Q: The target is a DUF309 domain-containing protein from a Deltaproteobacteria bacterium, possibly just one domain: MAAARFPTGFGAAVRRFNAGEFFEAHEGFEELLDEVEGDDRWNLLVALIQVAVGYHKLTSDHPGAARMLRLGAEKLAAFPPIAWGVAVERLRRRIAEDLAALETGGAVGPWPAGAPPRIELVKGGPAAGAG

The starting minibinder, 90 residues long, is: GMTLDEAVDELESVLAPLKGNPGWVVRRARRVFEKDEEGARELARRVSRARSPKEVIRIFIEELAKVAKRRGLDLEHVISALEDYLDQLD

Predicted structure:
Amino acid sequence: MAAARFPTGFGAAVRRFNAGEFFEAHEGFEELLDEVEGDDRWNLLVALIQVAVGYHKLTSDHPGAARMLRLGAEKLAAFPPIAWGVAVERLRRRIAEDLAALETGGAVGPWPAGAPPRIELVKGGPAAGAG
Amino acid sequence: GMTLDEAVDELESVLAPLKGNPGWVVRRARRVFEKDEEGARELARRVSRARSPKEVIRIFIEELAKVAKRRGLDLEHVISALEDYLDQLD
């Protein structure tokens, strides 16, 4: 049911992201871009790609992580709290927490909050039946 | 003259010896230019005259930025990856 409005493979990319495999997750989302042209799913996928790339950079201690996370979060702000079955607001809040921690010199280790970020998929979101 | 496919092959050749997995960057760049004939022509023209690996990467960055602006696309993750590759070529 998750990703009913997205091509086959969206759920797998989300599972990669939630497993901390951010590079692979972004590759999965990138492949889907070719299948969703012309609607706001493109913009949501680009946002998720930017978030995945941002967290990938974070785990490799790359200086561009915060910039990429901010770009993704800004795009997510254009969506309702649940869009296309994705808990967008929840993800935005986690990104904000991680960005704030990075500004304060962040703890050693991959996640300021001690848990990895997650893309949560929800049934019956506000976008159900949009289409 | 040089085709889009040949220009993209040149980018792939330049990126191959560098650290990273360039496949997705090369694929995304190709997809962007496949849908923008004006951009593809200018890209191919400039790449055909490039004299160094650095120049090839810079041309792709510049032409992707132009397409992004003209079409209202957000390509920052692609451009950022190319800039990281460019930095390897000090």

What is the site like?

A: It is mostly helical. The target offers an acidic stretch (Glu27, Glu30, Glu31, Asp34, Glu37), hydrophobic residues (including Phe23, Leu33, Val46, Ile49, Met68, Leu71), and polar or basic ones (His26, Gln50, Lys57, His62, Arg67, Lys75). Every structure and binding outcome here is a computational prediction, not a measurement.

Q: What happens to affinity when the binder takes arginine 28 to aspartate, arginine 31 to lysine and lysine 35 to phenylalanine?

A: Predicted affinity falls sharply. These helix 2 residues originally form salt bridges: Arg28 with the target's Glu30 and Asp34, Arg31 with Asp34, Lys35 with Glu37. The variant has no reliable docking position. Losing positive charge opposite acids is a likely cause, though no single change is isolated.

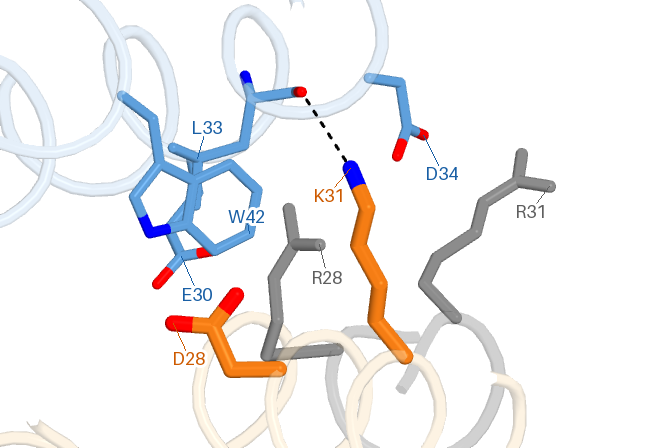
Arginine 28 to aspartate and arginine 31 to lysine, old side chains gray and new orange, with the target's Glu30, Leu33 and Asp34 in blue. The close-ups each come from a single predicted structure, whose polar contacts are dashed; the discussion ignores those that don't recur across predictions.

Q: Is arginine 28 to aspartate alone harmful or helpful?

A: Very harmful, the prediction suggests. Besides its salt bridges, the arginine hydrogen-bonds to the target's Glu30 backbone and lies against Leu33. Aspartate is short and presumably repelled by the acids, and it suffices to leave the placement uncertain.

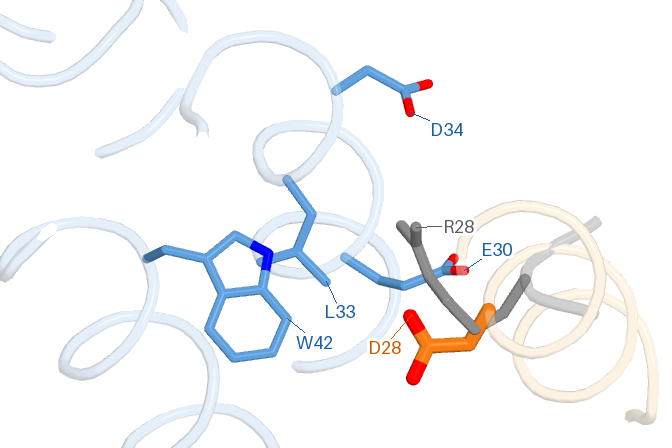
Arginine 28 to aspartate, near the target's Glu30, Leu33 and Asp34.

Q: Label aspartate 74 to glutamate as gain, loss or neutral.

A: A large predicted loss. The binder's loop residue Asp74 touches the target's Val46, hydrogen-bonds to Gln50 and pairs with Lys75. Glutamate keeps the charge but yields no dependable complex, so its extra length probably fits badly.

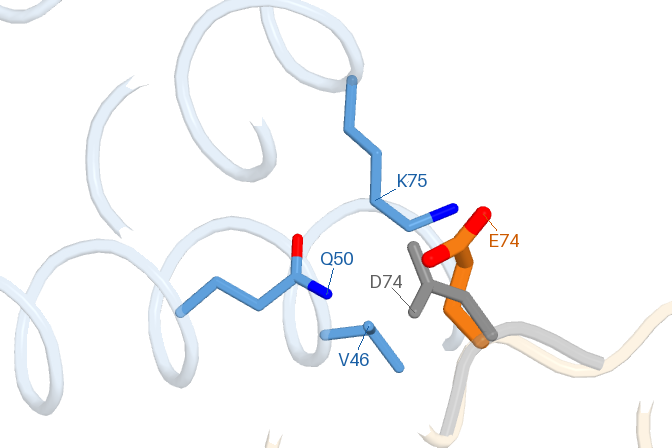
Aspartate 74 to glutamate, overlaid on the earlier pose, with the target's Val46, Gln50 and Lys75.

Q: Would you keep or drop asparagine 21 to lysine?

A: Keep it; modelled binding improves, making this the incumbent, the best design so far. Either residue in this loop rests against the target's Phe23, but the binder's Trp24 now hydrogen-bonds to the target's His26. The positive charge may also suit the nearby acids.

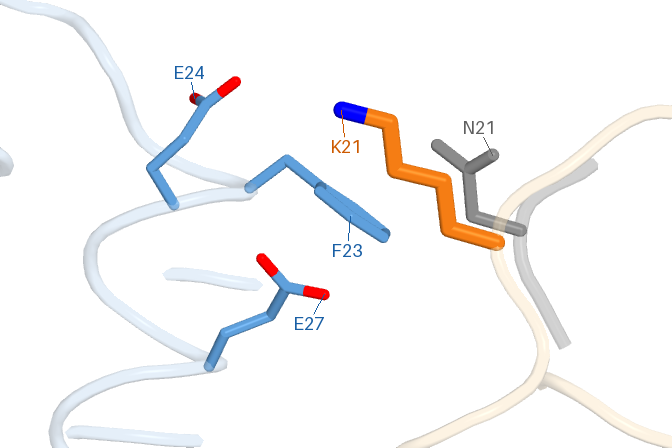
Asparagine 21 to lysine, beside the target's Phe23, Glu24 and Glu27.

Q: Tell me plainly whether arginine 27 to leucine helps or harms.

A: It harms predicted binding badly. This helix 2 arginine only grazes the target's Glu30, Glu31 and Asp34, yet with leucine the binder finds no convincing position. Its charge may matter more than those light contacts suggest.

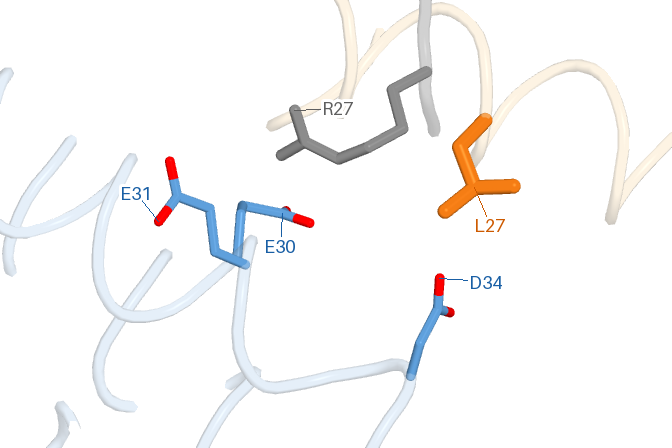
Arginine 27 to leucine, facing the target's Glu30, Glu31 and Asp34.

Q: By your best estimate, does alanine 68 to serine strengthen, weaken or preserve binding?

A: It weakens it, by this estimate. Neither residue, in the binder's helix 4, makes lasting contact with the target. The hydrogen bond from Trp24 to the target's His26 disappears, but any link is indirect and unclear.

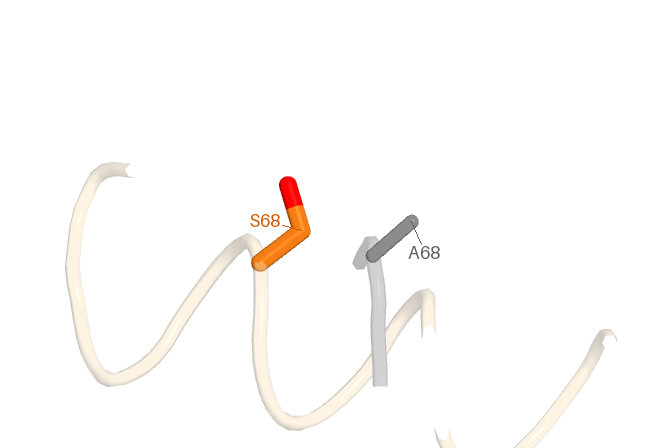
Alanine 68 to serine, with no target residue close enough to draw.

Q: What does histidine 77 to tryptophan do to affinity?

A: Predicted affinity rises, and this variant becomes the incumbent. The histidine, in helix 5, hydrogen-bonds to the target's Glu30 and touches Ile49. Tryptophan preserves both interactions and also presses against Glu30, Leu33, Val46 and Met68. Its larger ring probably fills this hydrophobic patch better while still donating a hydrogen bond. The gain comes despite the binder's Trp24 losing its bond to His26.

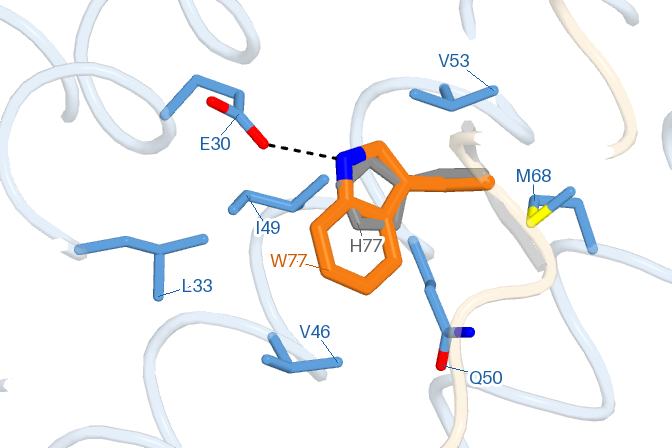
Histidine 77 to tryptophan, among the target's Glu30, Leu33, Val46, Ile49 and Met68.

Q: Is glutamate 76 to tryptophan, next door, helpful or harmful?

A: Strongly harmful, as modelled. The glutamate forms a salt bridge with the target's Arg67 and touches Leu71. Tryptophan lies against Arg67, Met68 and Leu71, but the added packing seemingly cannot replace the charge pair.

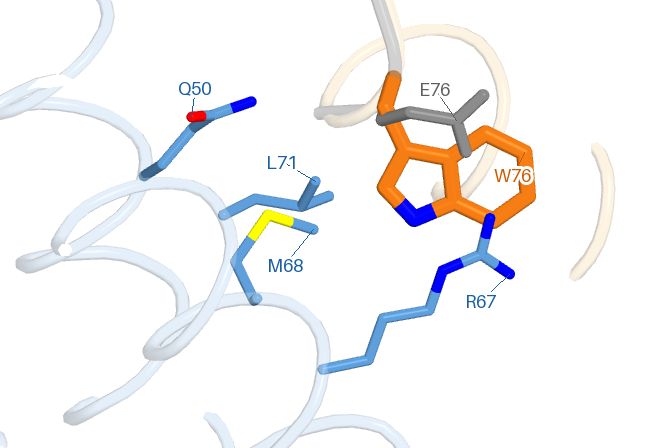
Glutamate 76 to tryptophan, by the target's Arg67, Met68 and Leu71.

Q: Gain, loss or neutral: tryptophan 24 to phenylalanine, isoleucine 57 to valine and tryptophan 77 to histidine?

A: A predicted loss. The binder's position 24 trades contact with the target's Glu30 for Phe23, keeping His26, while its position 57 stays off the interface. His77 gives up the target's Leu33, Val46 and Met68, though Asp74 regains Val46. Undoing the earlier gain at 77 plausibly contributes, but the changes are not separated here.

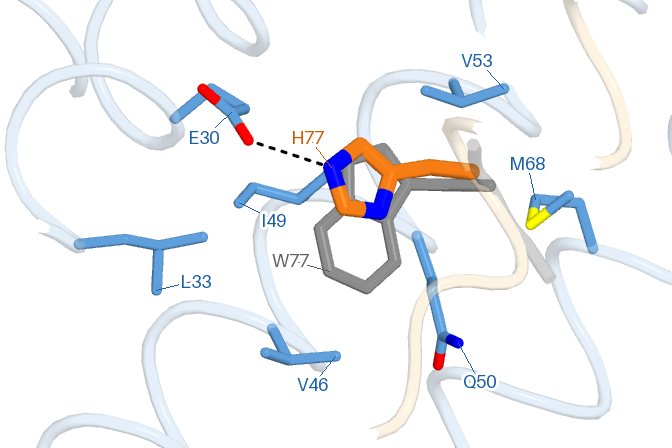
Tryptophan 77 to histidine, among the target's Glu30, Leu33, Val46, Ile49 and Met68.

Q: Keep or drop alanine 29 to leucine?

A: Either way; computed binding hardly shifts, so the incumbent stays. Although it adjoins the binder's Arg28, neither side chain here engages the target.

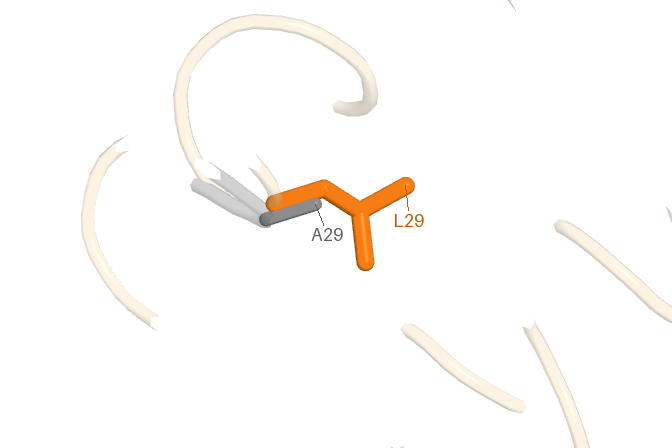
Alanine 29 to leucine, with no target residue in range.

Q: Plainly, do glutamate 10 to arginine, leucine 15 to isoleucine and lysine 21 to asparagine together help or harm?

A: They harm predicted binding. Positions 10 and 15, in the binder's helix 1, remain off the interface. Asn21 hydrogen-bonds to the target's Glu27, whereas lysine rests on Phe23. That reversal is a reasonable suspect, given lysine's earlier benefit, but the others may contribute.

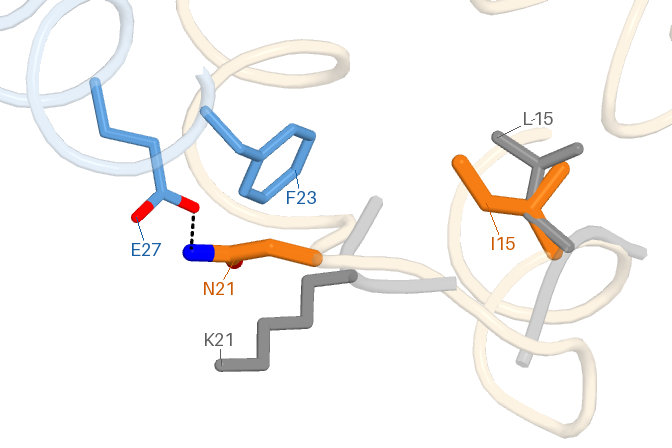
Lysine 21 to asparagine and leucine 15 to isoleucine, with the target's Phe23 and Glu27.

Q: What is your estimate for threonine 3 to glutamate, leucine 15 to valine and alanine 29 to leucine?

A: Binding is roughly preserved, by this estimate. None of these binder positions holds onto the target before or after, and the changes are not carried forward.

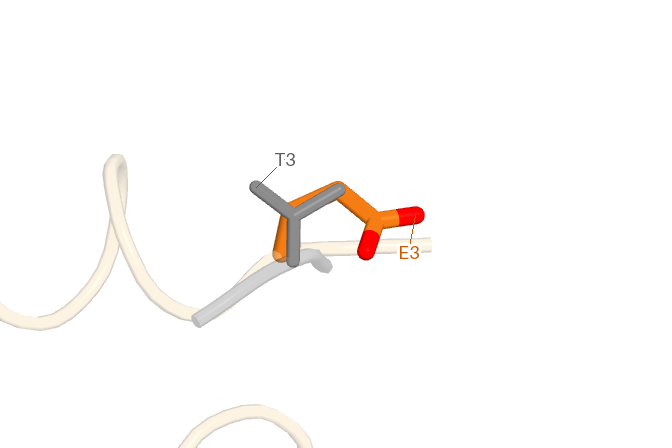
Threonine 3 to glutamate, with no target residue nearby.

Q: How does affinity respond to arginine 28 to valine?

A: Predicted affinity drops steeply. The arginine's hold on the target's Glu30, Leu33 and Asp34 gives way to an unsettled complex. Since uncharged valine fares badly too, aspartate's repulsion is probably not the whole story: the position seems to need arginine's reach and positive charge.

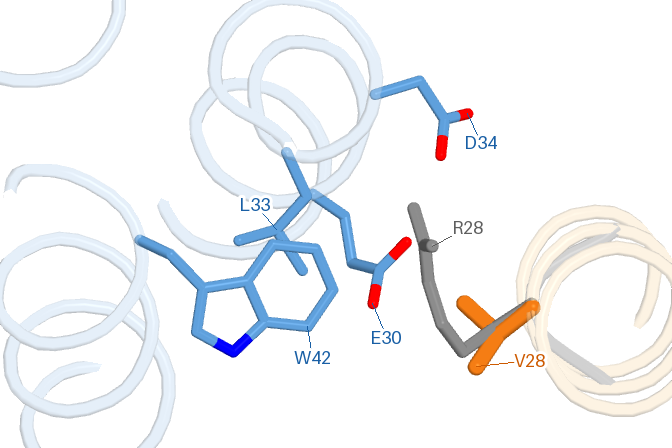
Arginine 28 to valine, overlaid on the earlier pose, with the target's Glu30, Leu33 and Asp34.

Q: Is glutamate 10 to arginine, by itself, harmful or helpful?

A: Neither, the prediction suggests, and the incumbent stands. Neither residue has a stable target contact. This points the earlier combined loss toward the binder's positions 15 and 21.

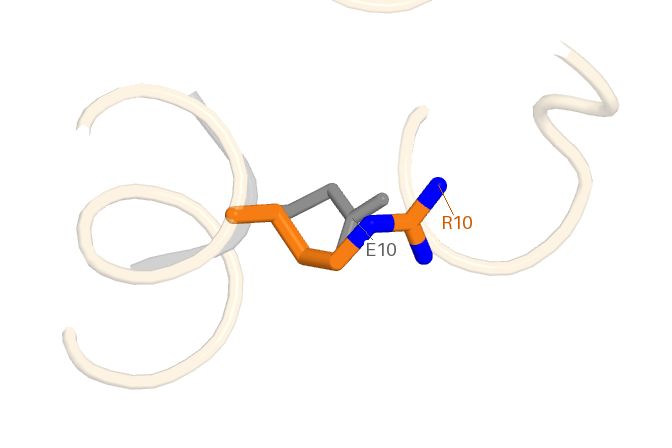
Glutamate 10 to arginine, with no target residue in range.

Q: How would you label aspartate 74 to glutamate with Lys21 and Trp77 now in the binder?

A: Again a large predicted loss. Aspartate still bonds to the target's Gln50 and Lys75, and glutamate again leaves the docking unresolved. The improvements elsewhere do not rescue it.

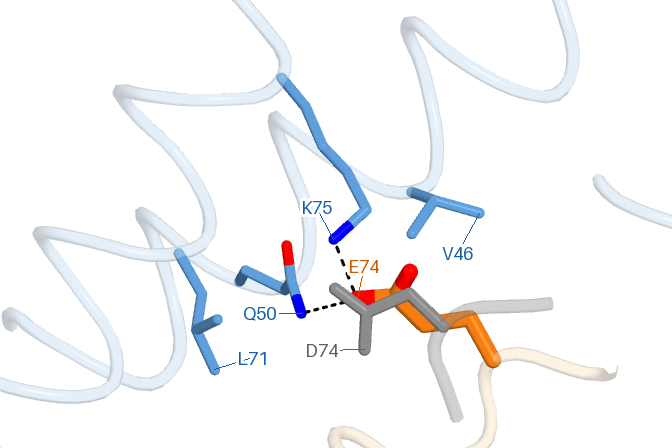
Aspartate 74 to glutamate, near the target's Val46, Gln50 and Lys75.

Q: Would you keep aspartate 74 to asparagine?

A: Drop it; modelled binding suffers severely. Asparagine has nearly the same shape but cannot form the salt bridge to the target's Lys75, and no trustworthy pose emerges. Size alone appears insufficient.

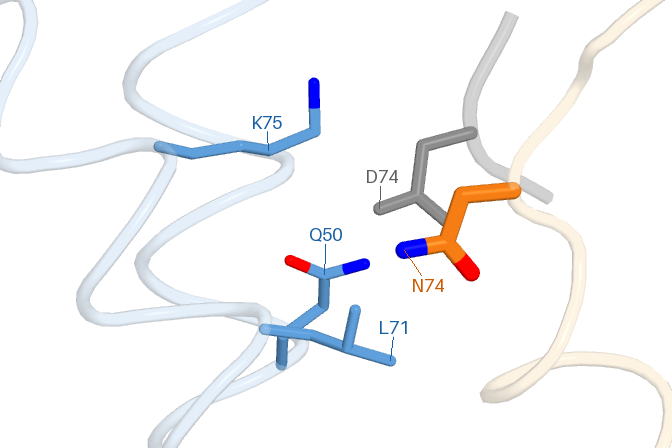
Aspartate 74 to asparagine, near the target's Gln50, Leu71 and Lys75.

Q: Does aspartate 74 to serine help or harm?

A: It harms predicted binding greatly. Serine hydrogen-bonds to the target's Gln50 and Lys75, but the salt bridge is gone. The binder's Glu76 also abandons the target's Arg67 for a hydrogen bond to Gln50. Together, the substitutions at 74 imply a need for both negative charge and short length.

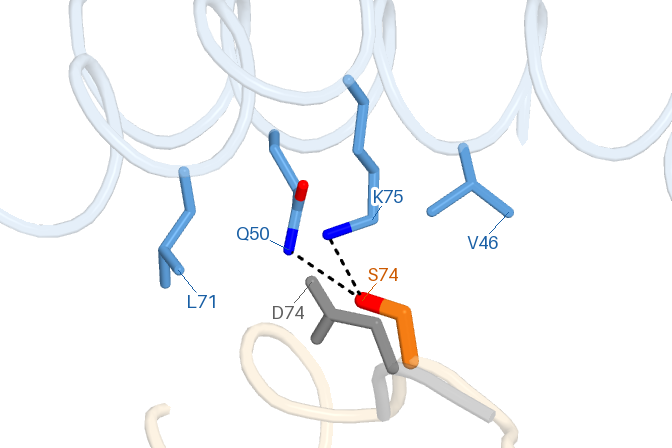
Aspartate 74 to serine, near the target's Val46, Gln50 and Lys75.

Q: Do glycine 1 to serine, threonine 3 to glutamate and valine 25 to leucine strengthen, weaken or preserve binding?

A: They strengthen it, by this estimate, giving a new incumbent. None has a persistent target contact, before or after, but the binder's Trp24 gains contact with the target's Glu27. Neighboring Leu25 might adjust how helix 2 sits, though no change can be credited alone.

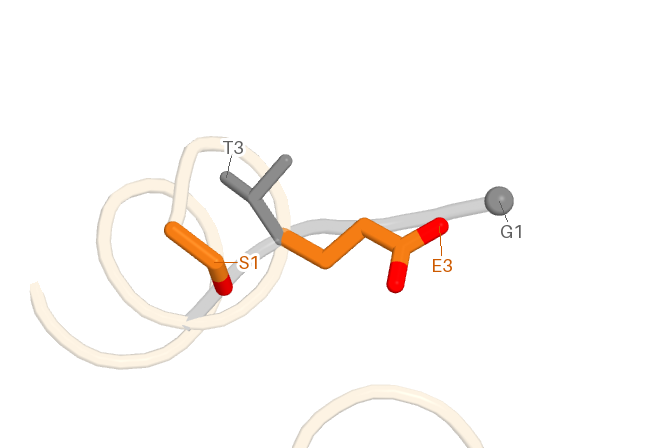
Glycine 1 to serine and threonine 3 to glutamate, the old binder overlaid on the new pose, with no target residue nearby.

Q: Which design is best overall?

A: That one, carrying Ser1, Glu3, Lys21, Leu25 and Trp77. It is predicted to bind far better than the start, with a confidently modelled interface: SMELDEAVDELESVLAPLKGKPGWLVRRARRVFEKDEEGARELARRVSRARSPKEVIRIFIEELAKVAKRRGLDLEWVISALEDYLDQLD

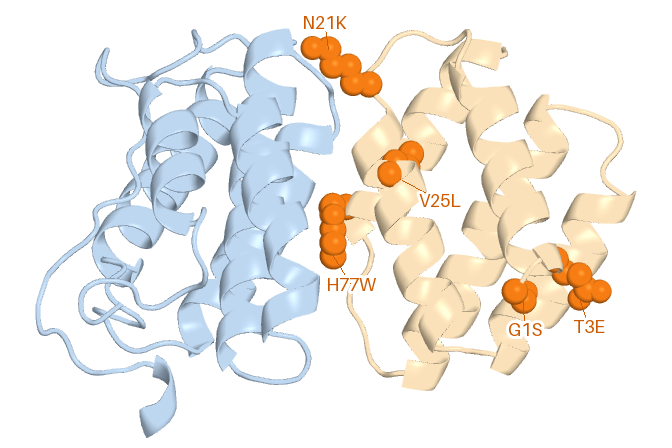
The final complex, target pale blue and binder pale orange, with side chains that differ from the start as orange spheres.

Q: What does this target want from a binder?

A: The predictions favor positive charge along helix 2, notably Arg27 and Arg28, which both pair with the target's Glu30 in the final model. The binder's Arg31 and Lys35 add salt bridges to Asp34 and Glu37, and its Trp24 covers Phe23 and His26, though these are never changed singly. Lysine is preferred to asparagine at 21.

Elsewhere on the binder, they favor a short acid at 74 for the target's Gln50 and Lys75, glutamate at 76 for Arg67, and tryptophan at 77 to cover the hydrophobic patch while bonding to Glu30. The binder's Ser80 and Asp84, both untested, reach the target's Lys57, and Asp84 also meets His62.

Avoid stripping the charge from binder positions 27, 28, 74 or 76, lengthening 74, or putting serine at 68. Added hydrophobic contact looks useful where it preserves the existing polar interaction.